Student: The target is the polymerase nucleotidyl transferase domain-containing protein from Phaeodactylibacter.
Target sequence: MEHSIFETNRTALQSICEKYRVSKLFAFGSVTTARFDYDKSDLDLMVELEHMPPIQKGEYLMAIWNELEQLFGRKVDLLTDQPIQNPYFRSEVFSTRQLIFDGQRKEVSC
Starting minibinder, our first template: SLIARLRPLAHRLMLSLLRIQVRRFLERRAAEGKGEEDKEEDDRVIEEIREDAMEEERERLRIIDEIDEILRRQ

Structure prediction before any mutation:
Amino acid sequence: MEHSIFETNRTALQSICEKYRVSKLFAFGSVTTARFDYDKSDLDLMVELEHMPPIQKGEYLMAIWNELEQLFGRKVDLLTDQPIQNPYFRSEVFSTRQLIFDGQRKEVSC
Amino acid sequence: SLIARLRPLAHRLMLSLLRIQVRRFLERRAAEGKGEEDKEEDDRVIEEIREDAMEEERERLRIIDEIDEILRRQ
Repeated sequence: MEHSIFETNRTALQSICEKYRVSKLFAFGSVTTARFDYDKSDLDLMVELEHMPPIQKGEYLMAIWNELEQLFGRKVDLLTDQPIQNPYFRSEVFSTRQLIFDGQRKEVSC
Repeated sequence: SLIARLRPLAHRLMLSLLRIQVRRFLERRAAEGKGEEDKEEDDRVIEEIREDAMEEERERLRIIDEIDEILRRQ
């Protein structure tokens, strides 16, 4: 496995995920392929947070979104754990997504 | 207030959902190289993606409105 943008930033990413109580973080789309352009490509991420009250969840989503963009120096498009309604998109996400952080193990993967 | 900031968050989440889905759809179509040369069908798929994203935003806004109402009663 070649070094990924996530492995390069492992310590900082782990700290951010722990701070905001991330249960799981996934990457998908171009960053999971050999065609990822470190200068041009947006990051497509999917985040699941631990259970928490809705207002706190919104606060944490806003904060983690900003901190991830600062960490990676690029735009992040962020999805949450709401059900994906579009069947085409659902299939695409599930076929390409990769687990990047697992809160049960407190480890960055990849 | 924090509740007021949740509405822009809901919109930002909708825009992410929309951008990702449209980009993925168009990239997949280009990578397959198999032309269903049907621009009209692609336009319909993109419009469906847009409608789905807008519905997710409406659901989030409805929840935010309910929370806001509960807080106003206190």
Every structure and every outcome we discuss is a computer prediction, not a laboratory measurement. The first variant combines R12E, L17F and R60L. In the template, the binder's R12, on helix 1, packs on the target's W65, hydrogen-bonds to N66 and forms a salt bridge with E69. L17, also on helix 1, packs on the target's L79, and R60, on helix 2, hydrogen-bonds to T80 and Q82. What happens?

Tutor: The variant is predicted to impair binding severely, so the template stays as it is. The model no longer places the binder with confidence, which leaves no new contacts to read. One likely contributor is R12E, which would set a negative charge near the target's own negative E69, but three mutations came together and none can be blamed alone.

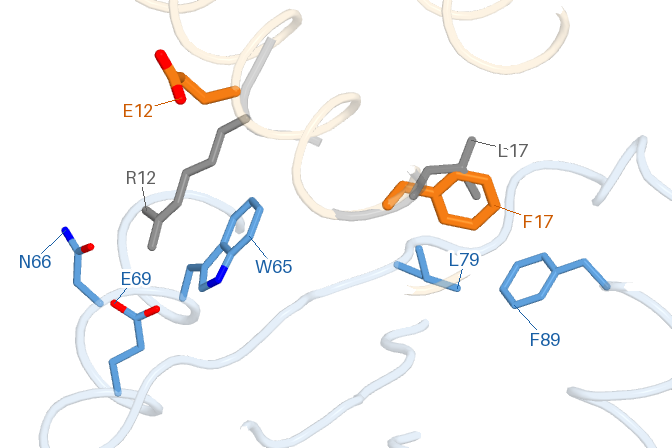
Close-up of R12E and L17F laid onto the template's pose, with old side chains gray, new ones orange and the target's W65, N66, E69, L79 and F89 blue. Dashes in these pictures mark polar contacts in a single prediction; only those that persist from model to model count as bonds in the text.

Student: Next come L2I, R24F and E27R, all on helix 1. The binder's L2 packs on the target's E59, R24 packs on G29 and E92, and E27 has no steady contact. How does this trio do?

Tutor: It outperforms the template in silico, and all three mutations are carried forward. I2 now reaches the target's I55 as well as E59, and F24 packs on F28, G29, F89 and E92. R27 ends up near the target's R35, a like charge that should not help. The added aromatic contact at position 24 may explain much of the gain, though the trio was never separated.

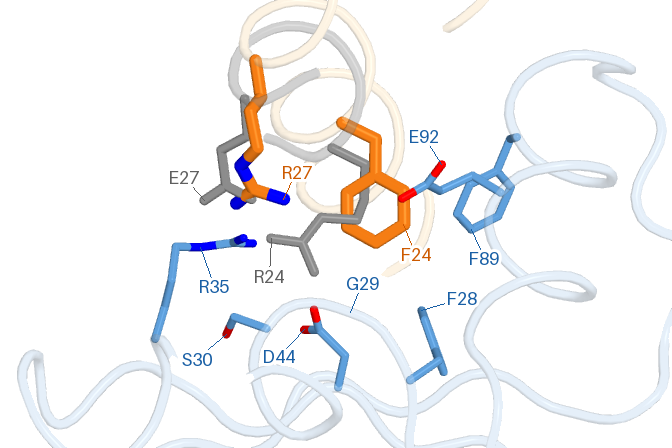
Close-up of R24F and E27R beside the target's F28, G29, S30, R35, D44, F89 and E92.

Student: On that new template, consider L6F, R19K and D52Y. The binder's L6 packs on the target's G58. R19 forms a salt bridge with D77 but sits close to K75, a like charge. D52, on helix 2, only grazes Q85.

Tutor: Here the modelled interface deteriorates, and the template is kept. That happens despite new contacts: F6 touches the target's I55, G58, E59 and M62, K19 bridges D42 and D77, and Y52 packs on Q85 and hydrogen-bonds to the backbone of P83. Meanwhile I2 loses E59, R5 swaps its packing on M62 for a salt bridge with E59, and S16 loses its hydrogen bond to D77. Perhaps the bulkier F6 disturbs its neighbours, but the grouping hides the cause.

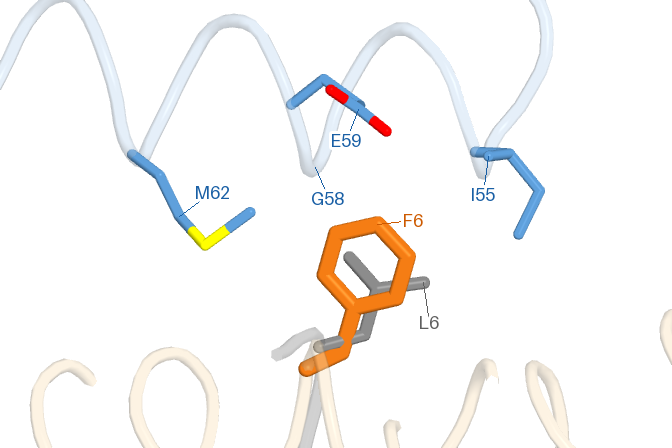
Close-up of L6F beside the target's I55, G58, E59 and M62.

Student: What about I2K, L9I and R12F together? I2 packs on the target's I55 and E59, L9 on G58, M62 and W65, and R12 has its contacts with W65, N66 and E69.

Tutor: Binding is predicted to weaken drastically, and the template does not change. Again the binder has no reliable placement. Phenylalanine could still pack against an aromatic such as W65, but it has no charge to pair with E69, which may be part of the problem. I2K and L9I remain possible contributors.

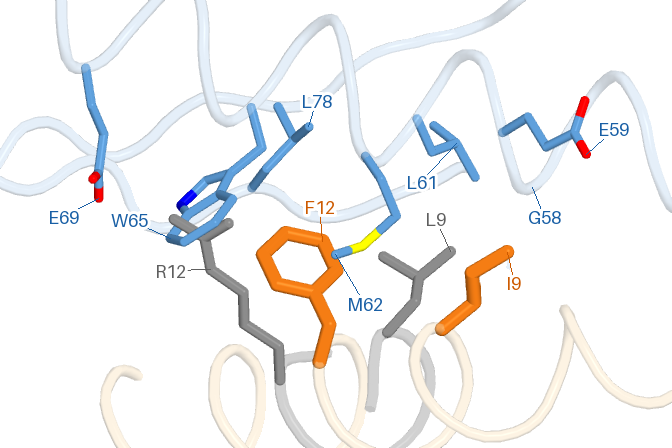
Close-up of L9I and R12F beside the target's G58, E59, L61, M62, W65, E69 and L78.

Student: R12F returns, now with R19W and R60L. So the binder gives up arginines that meet the target's E69, D77 and T80 respectively.

Tutor: This variant is also predicted to be strongly deleterious, with no trustworthy pose, and it is set aside. Three positive charges disappear, two of them from salt bridges with target acids, so lost charge pairing is a reasonable inference. Which mutation matters most can't be told from this variant.

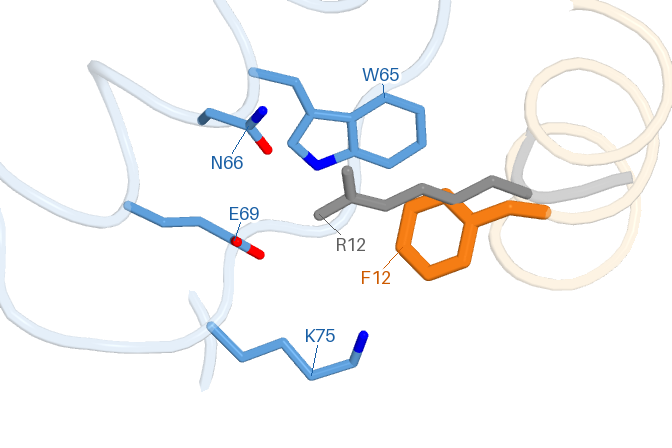
Close-up of R12F laid onto the template's pose, beside the target's W65, N66, E69 and K75.

Student: Now a single mutation, P8A on helix 1. The binder's P8 has no steady contact with the target. Can it matter?

Tutor: It is predicted to improve binding, and A8 joins the template. A8 doesn't touch the target either, so contacts don't explain the gain. Proline generally fits poorly within a helix and alanine fits well, so a better-formed helix 1 is a plausible reason.

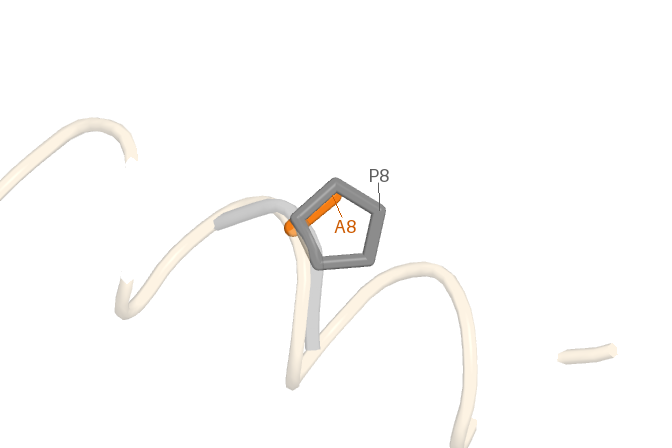
Close-up of P8A, with no target residue near enough to be drawn.

Student: With A8 in place, try I20S, R60E and E66R. The binder's I20 packs on the target's F28, D44, D77, L79 and F89, R60 hydrogen-bonds to T80 and Q82, and E66 touches nothing steadily.

Tutor: The prediction is neutral, so none of the three is adopted. S20 keeps F28 and F89 and gains a hydrogen bond to D44, while E60 merely brushes Q82 and R66 stays free of the target. Nearby, F24 trades F28 for Y88, S16 loses its hydrogen bond to D77, and L17 loses F89. The new polar contact at D44 may offset some of the lost packing.

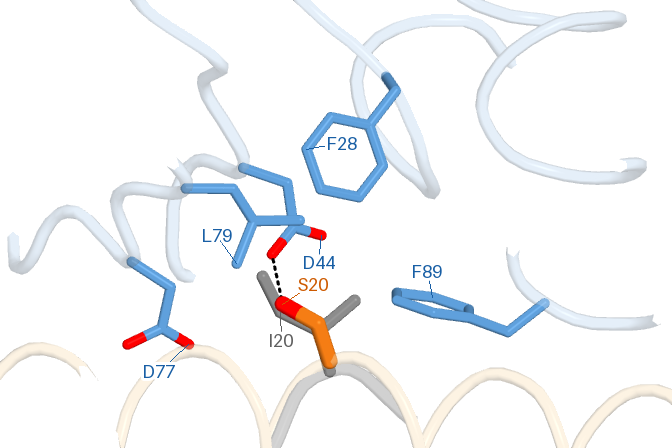
Close-up of I20S beside the target's F28, D44, D77, L79 and F89.

Student: Then L9M, S16K and R19D. L9 packs on the target's G58, L61, M62 and W65. S16 packs on W65 and D77, and hydrogen-bonds to D77 and to the backbone of L78. R19 has its salt bridge with D77, near K75.

Tutor: This one underperforms by a wide margin in silico, and the template holds. The binder's pose is not confidently modelled. R19D would replace attraction to the target's D77 with repulsion, a likely contributor, but L9M and S16K change the same helix and can't be excluded.

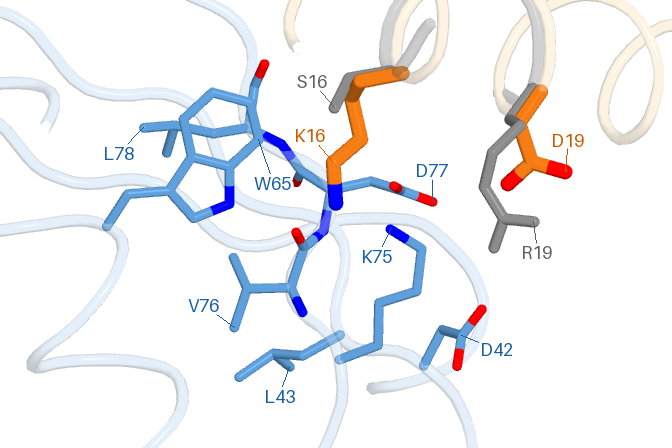
Close-up of S16K and R19D laid onto the template's pose, beside the target's D42, L43, W65, K75, V76, D77 and L78.

Student: I20S and R60E come back, this time with E56Q. The binder's E56, on helix 2, just grazes the target's Q82.

Tutor: There is no meaningful predicted change, and the template remains. S20 hydrogen-bonds to D44 and packs on F89, Q56 packs on Q82, and E60 barely reaches Q82. F24 gives up F28 and G29 for Y88, L17 loses F89, and S16 picks up L78. Gains and losses may roughly cancel.

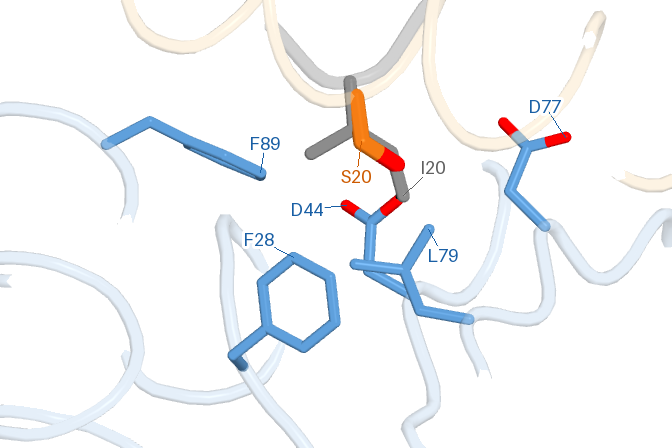
Close-up of I20S beside the target's F28, D44, D77, L79 and F89.

Student: How about R5L, E56Y and R60L? R5 packs on the target's M62, while E56 and R60 are at the helix 2 edge near Q82.

Tutor: Binding is predicted to stay about level, so these mutations are not kept. L5 still packs on M62, and Y56 both packs on and hydrogen-bonds to Q82, but L60 has no steady contact. Tyrosine's larger, polar side chain may make up for the loss at position 60. R60L is evidently tolerated in this company, which makes it a less likely culprit in the two earlier variants that carried it.

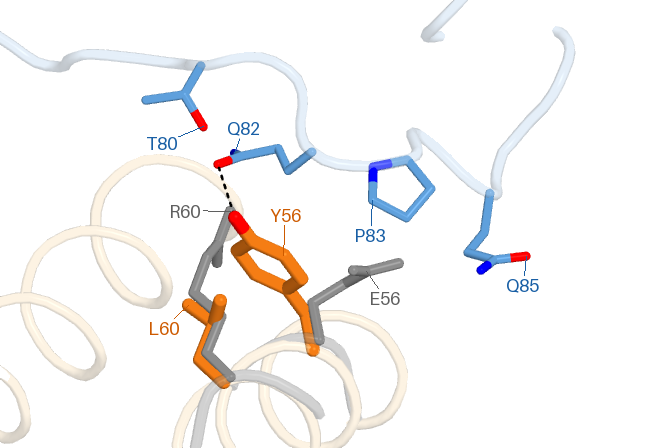
Close-up of E56Y and R60L beside the target's T80, Q82, P83 and Q85.

Student: D38N next, in the binder's loop. D38 has no steady target contact.

Tutor: It is predicted to be neutral, and the template keeps D38. N38 makes no steady contact either, so removing this charge has little visible to act on.

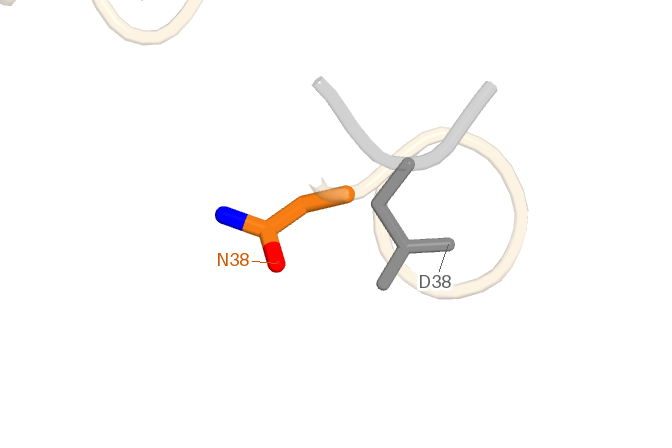
Close-up of D38N, with no target residue near enough to be drawn.

Student: And I63Y, on helix 2? The binder's I63 doesn't contact the target steadily.

Tutor: The modelled interface neither improves nor deteriorates appreciably, so I63 stays. Y63 does reach the target's P54, and L71 gains packing on I55. The larger side chain probably allows the first contact, but extra contact here brings no predicted benefit.

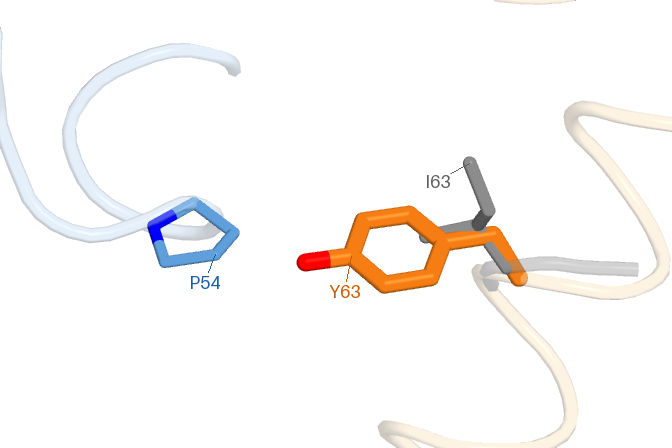
Close-up of I63Y beside the target's P54.

Student: E56Q now stands alone. E56 only skims the target's Q82.

Tutor: Predicted binding is essentially unchanged, and E56 is retained. Q56 lightly touches Q82 and P83. Losing the charge appears to matter little where contact is so slight.

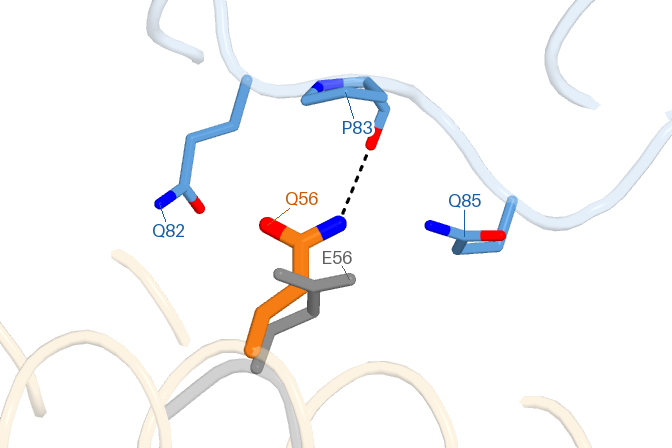
Close-up of E56Q beside the target's Q82, P83 and Q85.

Student: I20S alone should be informative, since the binder's I20 packs on five target residues: F28, D44, D77, L79 and F89.

Tutor: It is predicted to be neutral even by itself, and the template keeps I20. S20 hydrogen-bonds to D44 and still packs on F89. S16 gains L78, and F24 shifts from F28 and G29 to Y88. A polar contact with D44 may compensate for the smaller side chain, in line with both earlier groups.

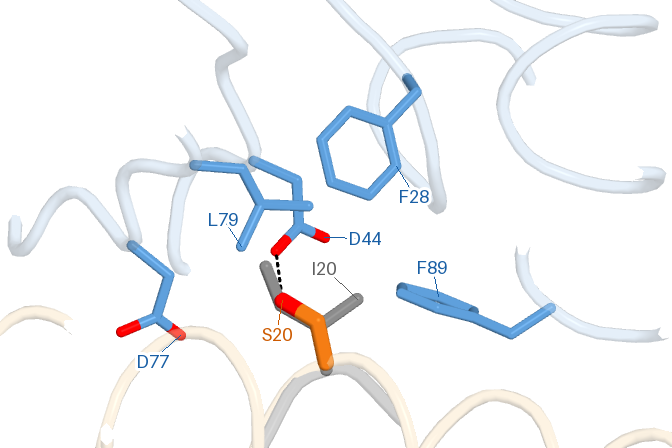
Close-up of I20S alone beside the target's F28, D44, D77, L79 and F89.

Student: R60E alone, then. It reverses the charge on a residue that hydrogen-bonds to the target's T80 and Q82.

Tutor: No clear predicted effect follows, and R60 stays. E60 keeps a hydrogen bond to Q82 but loses the one to T80. Both target partners are uncharged, which may be why the reversal is tolerated.

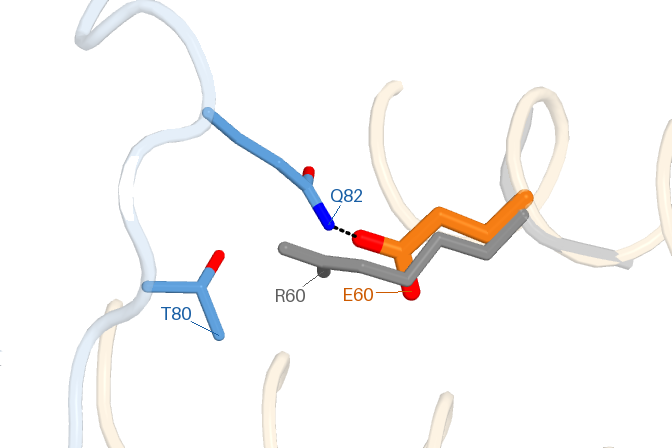
Close-up of R60E beside the target's T80 and Q82.

Student: L17I swaps one hydrophobic residue for another. The binder's L17 packs on the target's L79 and F89.

Tutor: The variant performs on a par with the template in silico, so L17 is kept. I17 holds both contacts, as its similar size and greasiness would suggest. Elsewhere, R5 gains a salt bridge with E59, and R60 loses its hydrogen bond to T80.

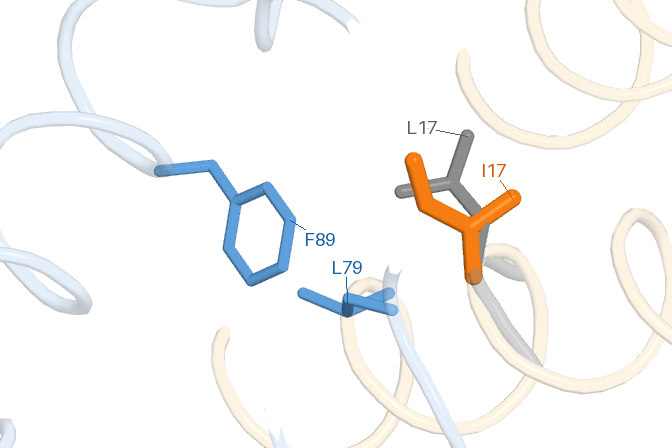
Close-up of L17I beside the target's L79 and F89.

Student: What if A30E, D38N and E56Q are combined? A30, on helix 1, and D38 have no steady target contact, and E56 barely meets Q82.

Tutor: Together they are predicted to be neutral, and none is carried forward. E30 and N38 remain clear of the target. Q56 packs on Q82 and hydrogen-bonds to the backbone of P83, yet that polar contact yields no predicted gain.

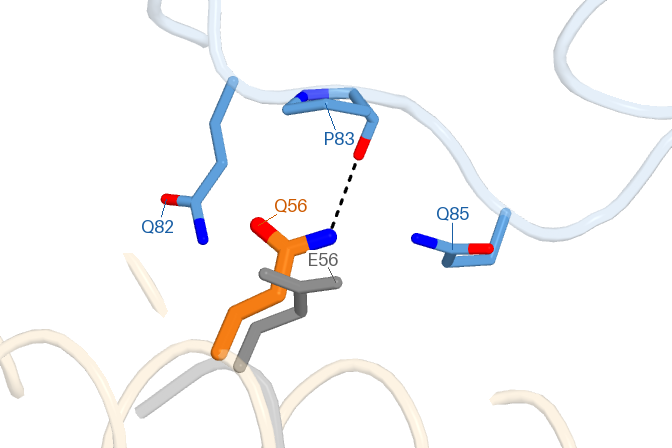
Close-up of E56Q from the triple variant, beside the target's Q82, P83 and Q85.

Student: Consider R23K, E59D and L71V. The binder's R23, on helix 1, bridges the target's D44 and D77. Its E59, on helix 2, touches nothing steadily, and L71 barely meets I55.

Tutor: The prediction barely moves, so the template is unchanged. K23 keeps its salt bridge with D44 but loses D77, while D59 and V71 make no steady contact. Lysine preserves the positive charge, which may be enough here.

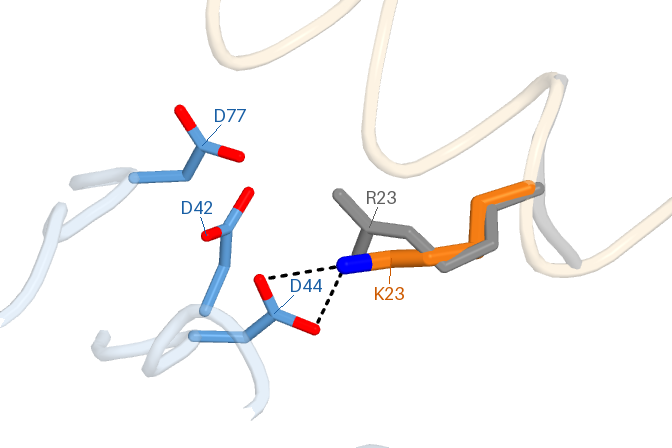
Close-up of R23K beside the target's D42, D44 and D77.

Student: S16Q, on its own. The binder's S16 packs on the target's W65 and D77, and hydrogen-bonds to D77 and to the backbone of L78.

Tutor: It is predicted to weaken binding, and S16 stays. Q16 still packs on W65 and D77 but loses both hydrogen bonds. I20 also loses D44, while I67 gains P54. Glutamine is polar too, so its greater size is the likelier problem.

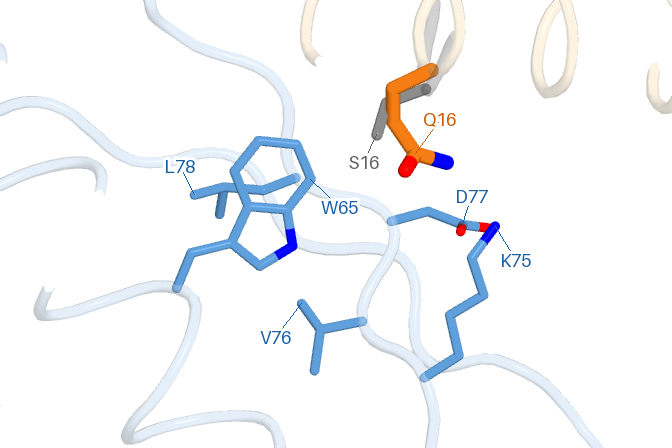
Close-up of S16Q beside the target's W65, K75, V76, D77 and L78.

Student: Which design is the overall best?

Tutor: The template carrying L2I, P8A, R24F and E27R, which is predicted to outperform the starting design.
Best design: SIIARLRALAHRLMLSLLRIQVRFFLRRRAAEGKGEEDKEEDDRVIEEIREDAMEEERERLRIIDEIDEILRRQ

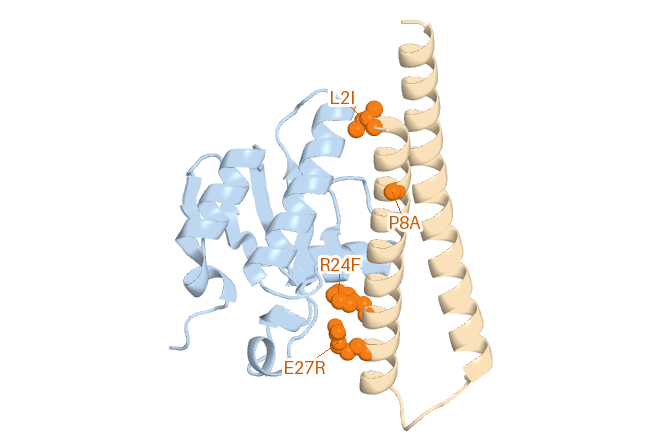
The whole final complex, with the target pale blue, the binder pale orange and the side chains that differ from the start shown as orange spheres.

Student: What does this target want from a binder?

Tutor: The predictions favor a well-formed helix 1 that carries most of the interface. Its hydrophobic side chains, L9 and L13, meet the target's W65 and neighbours. L9 was changed only in groups that failed, so keeping it is the cautious choice. Position 17 accepts leucine or isoleucine against L79 and F89, and position 20 accepts isoleucine or serine. An aromatic at 24 suits the patch around F28 and F89, though its benefit was never isolated.

Positive charge belongs opposite the target's acids: R12 near E69, and R19 and R23 near D77 and D44. Every variant that changed R12 fared very badly, and every one that changed R19 fared worse than the template, but always alongside other mutations. Lysine at 23 was tolerated in a group. Position 16 favors a small polar residue, since glutamine alone was predicted to hurt.

Helix 2 is more forgiving: positions 56, 60 and 63 accepted quite different side chains without a clear predicted change. So avoid placing negative charge against E69 or D77, crowding position 16, or leaving a proline at position 8, and don't expect added contacts at the helix 2 edge to bring a gain.